Designing a minibinder for a DUF4376 protein

How does a small protein grip a surface that is partly greasy and partly charged? The target here, a DUF4376 domain-containing protein from an unclassified Thioalkalivibrio, offers a helical site where glycine, alanine and threonine lie among larger hydrophobic residues and several arginines. Covering nonpolar surface usually pays, while taking water away from a charge has a cost, and a binder has to balance the two.

The target sequence: MRKVTQAEIDEREKQKLIQRIARVRYEHETAGVTINGMQVATDRQSQALITGAFSSAKDAKETGEAWTIRWKSAGGWAELDADQMIDLGRAVRMHVQACFDREKELAEAVEAGSFTESMLDDGWPE

The starting binder, 66 residues long: MNFLQLMMRAGDSADGLLELLQYMQNFIDRYGDGDGDDDDRDLVFWYRRLYPDFYEQYQEALARQQ

Here is the predicted structure of the unmutated complex.
Amino acid sequence: MRKVTQAEIDEREKQKLIQRIARVRYEHETAGVTINGMQVATDRQSQALITGAFSSAKDAKETGEAWTIRWKSAGGWAELDADQMIDLGRAVRMHVQACFDREKELAEAVEAGSFTESMLDDGWPE
Amino acid sequence: MNFLQLMMRAGDSADGLLELLQYMQNFIDRYGDGDGDDDDRDLVFWYRRLYPDFYEQYQEALARQQ
């Protein structure tokens, strides 16, 4: 019973590895990030709340409205003004982008045949 | 109504989530080719990132109505 070629087996194993890289990227993306001493949650729900706060802070700056938000971190509550919230949102974006940039690098290494398991342990943003 | 207000209002309501998704898509359509300022581009990034999550929530809300 030989329905699958060696080329098809090789492609399936490559796709499994690419999916594993995506799962490791997701773990790093959502593990949180420390920004200026504040530990910021980066799970998907937290990313949505950050986006909402970022959008609100941007609107307030455009209209000149005084704006603050109380933000919960692992170390307790912090009060942020609009500039601080925009900086926080941008730093979280940079973290997420760095995770995807590393995923792309690893996926390219898989396609080129240069991927090694130890590469999964390095290069992720902190 | 802004993104934060729409997001908080939507909860797990199919109608509210659809309104939120339409808002995000309209923003992406307007600014997705690099128009606007840096903050607009950051919002395009986030809306693109979050759209699948809210779309899944919308599909789950529709299933609950059945």

All structures and binding effects described here are predicted by computer, not measured in a laboratory. The binder meets the target through its first and third helices and a loop. Each round alters the parent sequence, meaning the best design up to that point.

1. As a variant of the parent sequence, the design with leucine in place of Asp53 is predicted to be about as effective a binder. The aspartate, in the binder's third helix, forms a salt bridge with target Arg44, whereas leucine rests against that arginine. Nonpolar contact may make up for the lost charge pair. The parent stays as it is.

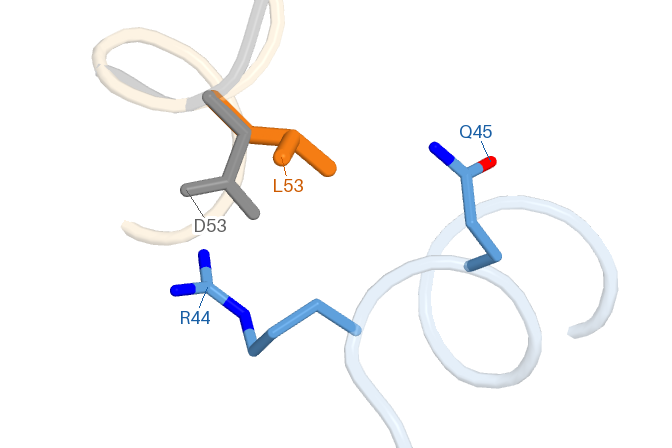
Leucine in place of Asp53 near target Arg44 and Gln45, with the old side chain gray, the new one orange and target residues blue. In every panel, a dashed line is a polar contact in that particular model; the text follows the consensus of the predictions, so the two can differ.

2. The binder with leucine in place of Phe3, glutamate in place of Asp40 and arginine in place of Tyr47 is a far weaker predicted hit than the parent sequence. In the parent, Phe3 in the first helix covers target Thr51 and Gly52, while in the third, Asp40 pairs with target Lys58 and Tyr47 touches Thr51. The variant has no reliable modelled placement, and the loss cannot be pinned on one change.

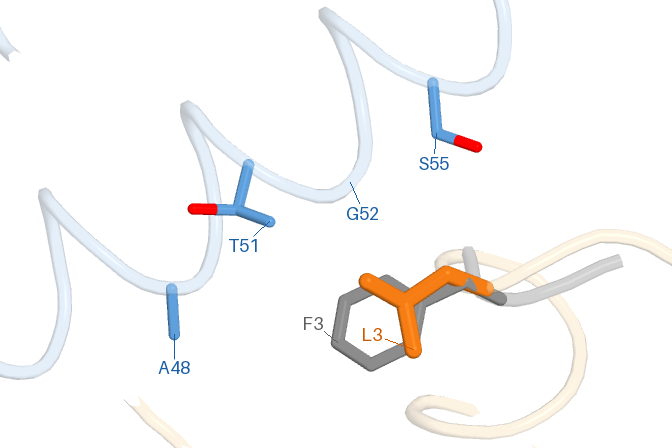
Leucine in place of Phe3, with target Ala48, Thr51, Gly52 and Ser55.

3. For predicted binding, proline in place of Met7 is highly detrimental. The methionine reaches from the first helix to target Ala48 and Leu49; with proline, no convincing complex emerges. Proline lacks the backbone hydrogen that helices rely on, so it may distort the helix as well as remove a contact.

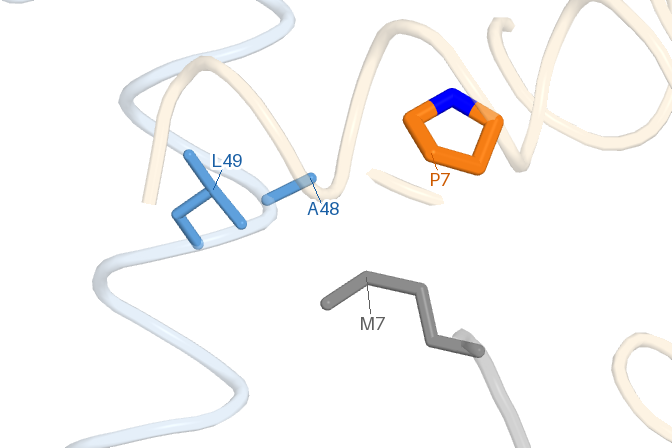
Proline in place of Met7, overlaid on the earlier design's pose, with target Ala48 and Leu49.

4. The binder bearing serine in place of Tyr47 is expected to stick far worse than the parent sequence. Tyrosine lies against target Thr51, and without it the binder's position becomes uncertain. Serine is probably too small to fill the ring's space.

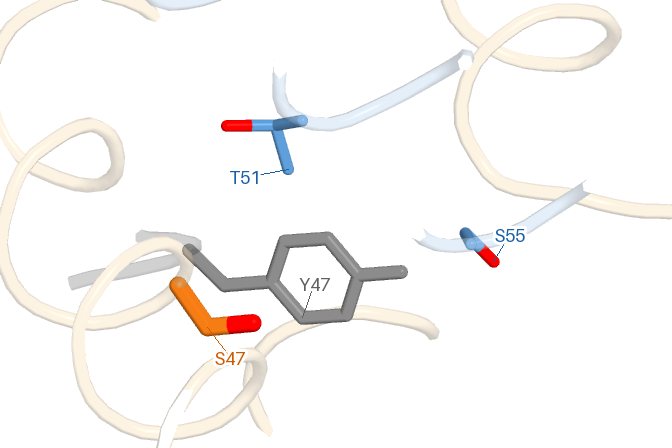
Serine in place of Tyr47, with target Thr51 and Ser55.

5. The binder with glutamine in place of Leu43 should, by prediction, bind far less avidly than the parent sequence. This third-helix leucine nestles against target Phe54, Ser55 and Lys58, while the variant cannot be placed with confidence. A polar amide is likely a poor partner for the target's aromatic ring and the lysine's hydrocarbon stem.

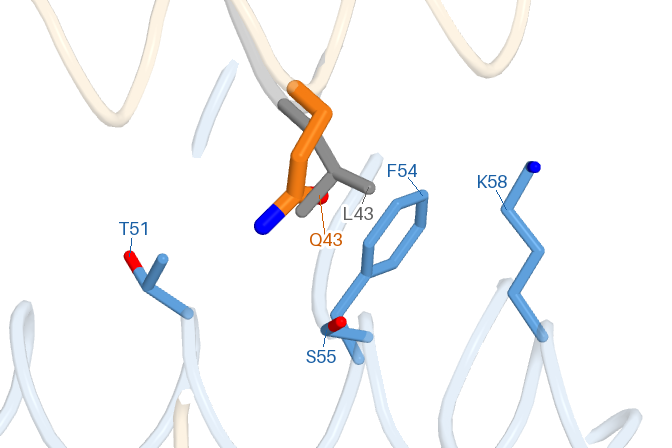
Glutamine in place of Leu43, with target Thr51, Phe54, Ser55 and Lys58.

6. As a variant of the parent sequence, the design with tyrosine in place of Met7 is a stronger predicted binder. Both side chains touch target Ala48 and Leu49, so the partners alone do not explain the gain. A broad, rigid ring may cover this nonpolar patch better than a flexible chain. Tyr7 is carried forward.

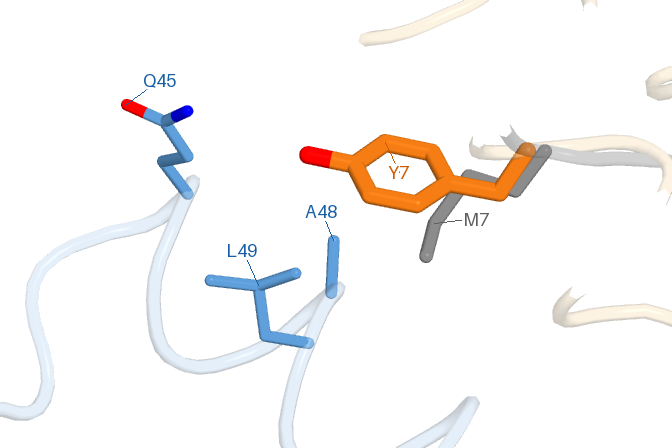
Tyrosine in place of Met7, with target Gln45, Ala48 and Leu49.

7. The binder with methionine in place of Leu4 is a stronger computed hit than the parent sequence. From the first helix, leucine touches target Gly52, while methionine also reaches Ala53. Such small residues leave room that a longer side chain can plausibly use. Met4 joins the parent.

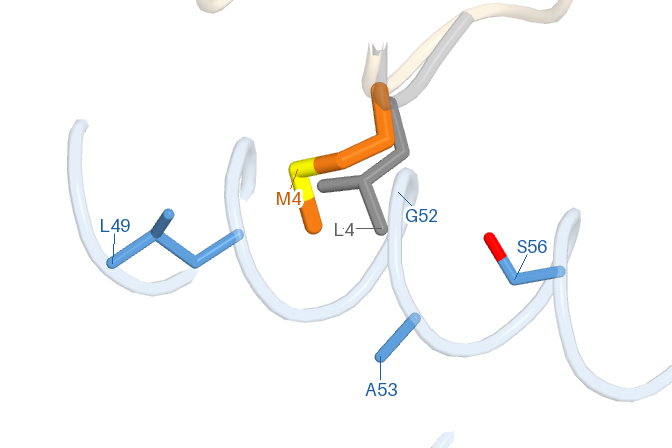
Methionine in place of Leu4, with target Leu49, Gly52, Ala53 and Ser56.

8. For modelled binding, phenylalanine in place of Trp46 is detrimental. The third-helix tryptophan lies on target Thr51 and Arg93. Phenylalanine keeps both and adds Gly89 and Val92, and binder Phe45 gains target Gln97, but binder Arg49 loses a backbone hydrogen bond with target Arg44. The smaller ring may seat the helix differently, though the contacts give no clear cause. Tryptophan stays.

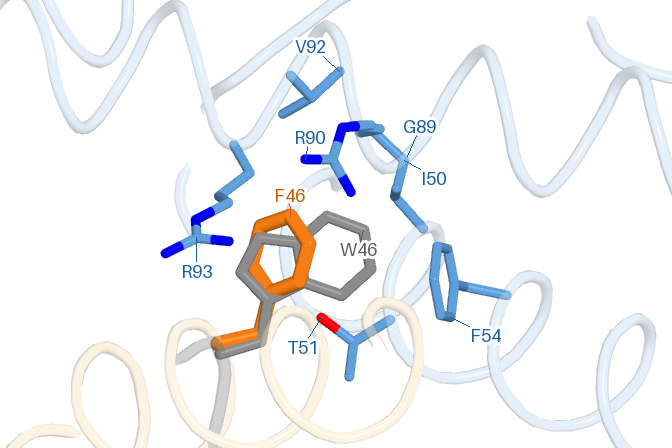
Phenylalanine in place of Trp46, with target Thr51, Gly89, Val92 and Arg93.

9. The binder bearing leucine in place of Arg49 is predicted to stick about as well as the parent sequence. This third-helix arginine has a salt bridge to target Glu29 and the backbone bond with Arg44, but sits near the like charges of target Arg25 and Arg44. Leucine keeps only the packing against target Arg44 and Phe100, and binder Leu50 slips off target Thr51. Lost attraction and relieved repulsion may roughly cancel. The change is not kept.

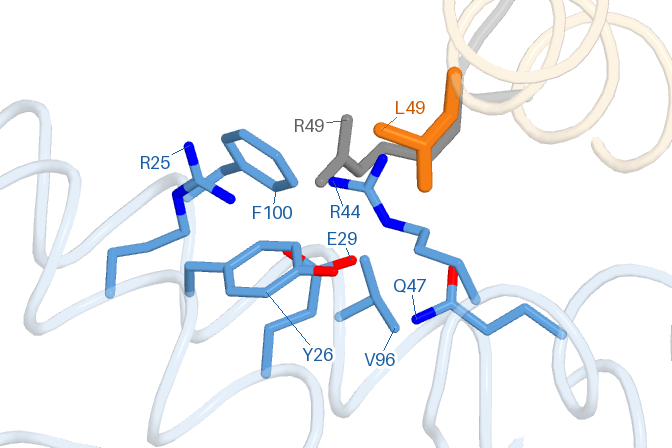
Leucine in place of Arg49, with target Arg25, Glu29, Arg44 and Phe100.

10. The binder with glutamate in place of Asp53 is expected to bind far less avidly than the parent sequence. Glutamate retains the salt bridge to target Arg44 and adds packing there, while binder Arg49 loses its backbone bond to that residue. That bond also vanishes in round 9 at no net cost, so the contacts leave this large drop unexplained.

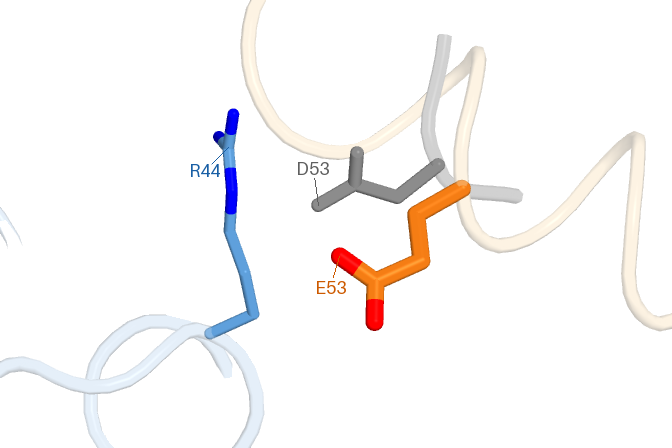
Glutamate in place of Asp53, with target Arg44.

11. As a variant of the parent sequence, the design with histidine in place of Trp46 is a far weaker predicted binder. Histidine keeps target Thr51 and Arg93, adds Val92 and hydrogen bonds to the Gly89 backbone. Binder Phe45 and Asp53 gain packing too, but binder Arg49 gives up its packing and backbone bond with target Arg44 and touches Val96. Burying a smaller, more polar ring may cost more than the new bond repays.

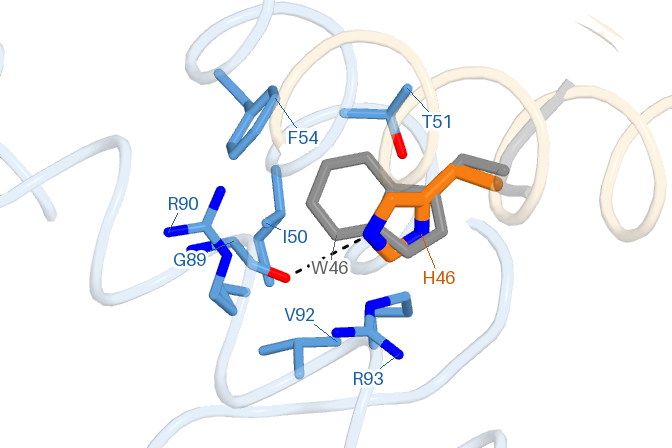
Histidine in place of Trp46, with target Thr51, Gly89, Val92 and Arg93.

12. The binder with asparagine in place of Ser13, phenylalanine in place of Trp46 and leucine in place of Arg49 is a stronger predicted hit than the parent sequence. Loop position 13 makes no lasting target contact before or after. Phe46 adds target Val92 to Thr51 and Arg93, and Leu49 keeps target Arg44 and Phe100 while shedding arginine's polar interactions. Binder Phe45 gains target Gln97, while binder Leu43 and Leu50 lose target Lys58 and Thr51, respectively. Neither Phe46 nor Leu49 helps alone, so they may suit each other, or Asn13 may act indirectly. All three are carried forward.

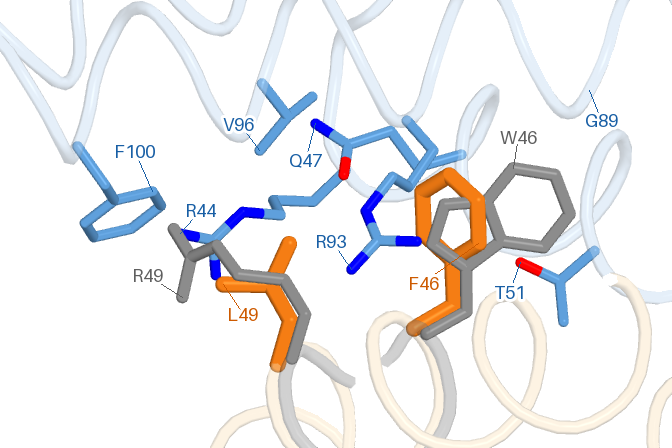
Leucine in place of Arg49 and phenylalanine in place of Trp46, with target Arg44, Thr51, Arg93 and Phe100.

13. For predicted binding, tyrosine in place of each of Phe46, Leu49 and Asp53 is highly detrimental. Tyr46 trades target Val92 for Gly89 and hydrogen bonds to the backbone of Gly89 and Arg93. Tyr49 extends leucine's packing and hydrogen bonds to target Glu29 and Arg44, while Tyr53 leans on Arg44 without the former salt bridge. Crowding or buried hydroxyl groups might outweigh the new bonds, but no single change can be blamed.

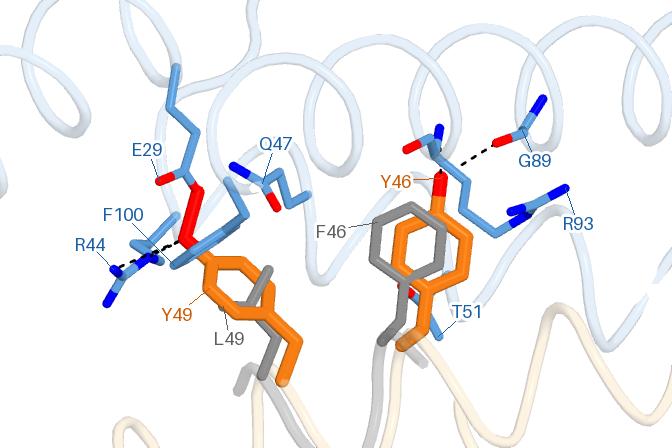
Tyrosine in place of both Leu49 and Phe46, with target Glu29, Arg44, Gly89 and Arg93.

14. The binder bearing alanine in place of Phe46 is computed to stick worse than the parent sequence. Alanine still touches target Thr51 but no longer reaches Val92 or Arg93. New contacts from binder Met4 to target Leu49 and from binder Asp42 to target Arg93 apparently fail to replace the ring.

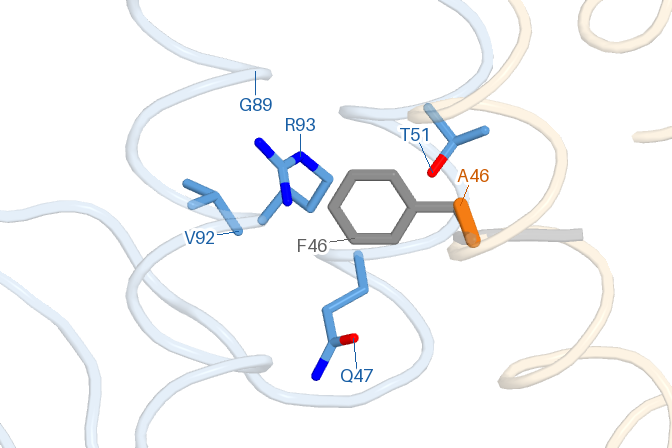
Alanine in place of Phe46, with target Thr51, Val92 and Arg93.

15. The binder with tryptophan in place of Asp37, phenylalanine in place of Asp39 and glutamine in place of Asp42 is expected to bind far less avidly than the parent sequence. Loop residue Asp37 pairs with target Lys58, although it lies near the target's acidic Glu62. In the third helix, Asp39 pairs with target Arg90, and Asp42 with Arg90 and Arg93. The variant yields no dependable bound arrangement, plausibly because this basic patch loses much of its opposing charge.

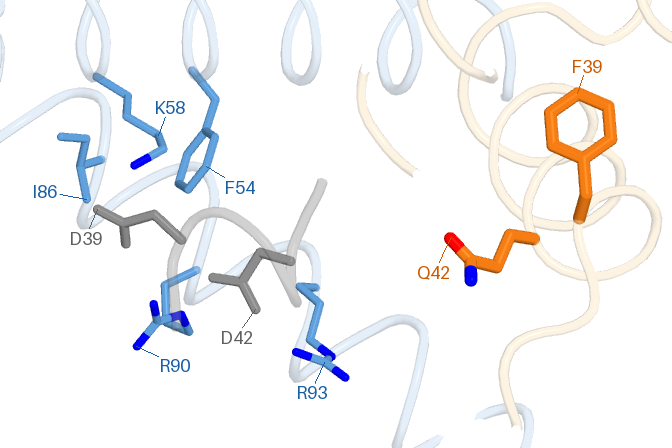
Phenylalanine in place of Asp39 and glutamine in place of Asp42, overlaid on the earlier design's pose, with target Phe54, Lys58, Arg90 and Arg93.

16. As a variant of the parent sequence, the design with leucine in place of Tyr47 is a far weaker modelled binder. Where tyrosine rests on target Thr51, leucine only grazes it. Together with the serine result, this suggests that the position needs tyrosine's reach or shape, and that greasiness alone is not enough.

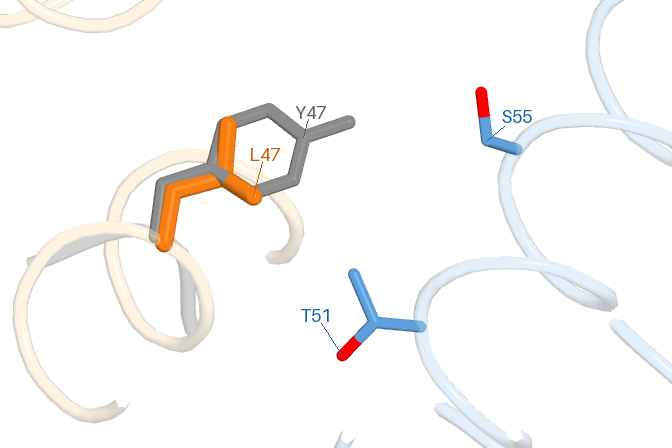
Leucine in place of Tyr47, with target Thr51 and Ser55.

17. The binder with valine in place of Leu43, histidine in place of Phe46 and asparagine in place of Leu49 is a far weaker predicted hit than the parent sequence. In the parent, Leu43 covers target Phe54 and Ser55, Phe46 covers target Thr51, Val92 and Arg93, and Leu49 covers target Arg44 and Phe100. How the variant would sit is unresolved. Making this hydrophobic stripe smaller and more polar probably undermines it, though each change's share is unknown.

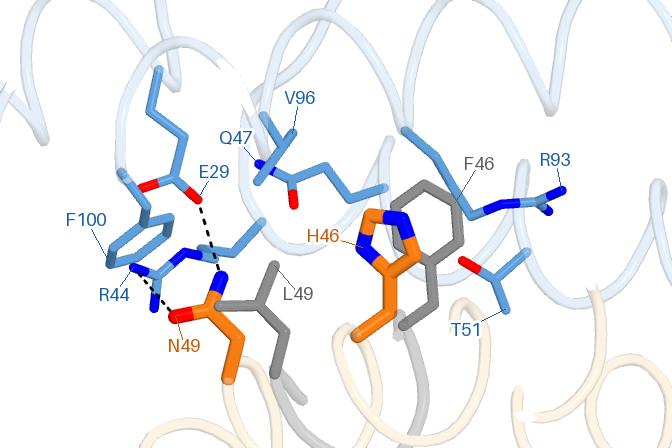
Asparagine in place of Leu49 and histidine in place of Phe46, with target Arg44, Thr51, Arg93 and Phe100.

The best design overall comes from round 12: MNFMQLYMRAGDNADGLLELLQYMQNFIDRYGDGDGDDDDRDLVFFYRLLYPDFYEQYQEALARQQ

It differs from the start by Met4, Tyr7, Asn13, Phe46 and Leu49. Its predicted binding is far better, and its interface is modelled with confidence.

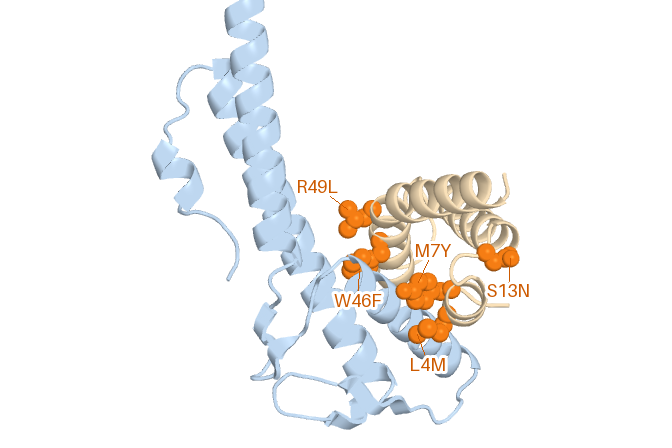
The final complex, with the target pale blue, the binder pale orange and the side chains that differ from the start as orange spheres.

What does this target want? On the binder's first helix, the predictions favor large side chains over the target's Ala48 to Ala53 stretch: methionine at 4 and tyrosine at 7, alongside Phe3, which is never changed alone. On the third helix, they favor a hydrophobic face with Leu43, a largely nonpolar aromatic ring at 46, and Tyr47 against target Thr51. Phenylalanine at 46 comes out ahead of tryptophan only in company with Leu49 and Asn13. Binder Phe45 and Leu50 extend that face but are untested.

The predictions also favor keeping the binder's aspartates at 37, 39, 40 and 42 opposite target Lys58, Arg90 and Arg93, although that evidence comes from grouped changes. Binder position 53 accepts aspartate or leucine, but not glutamate. The choices they disfavor are proline at 7, glutamine at 43, histidine or alanine at 46, smaller side chains at 47, and tyrosines at 46, 49 and 53 together, despite the extra hydrogen bonds these bring.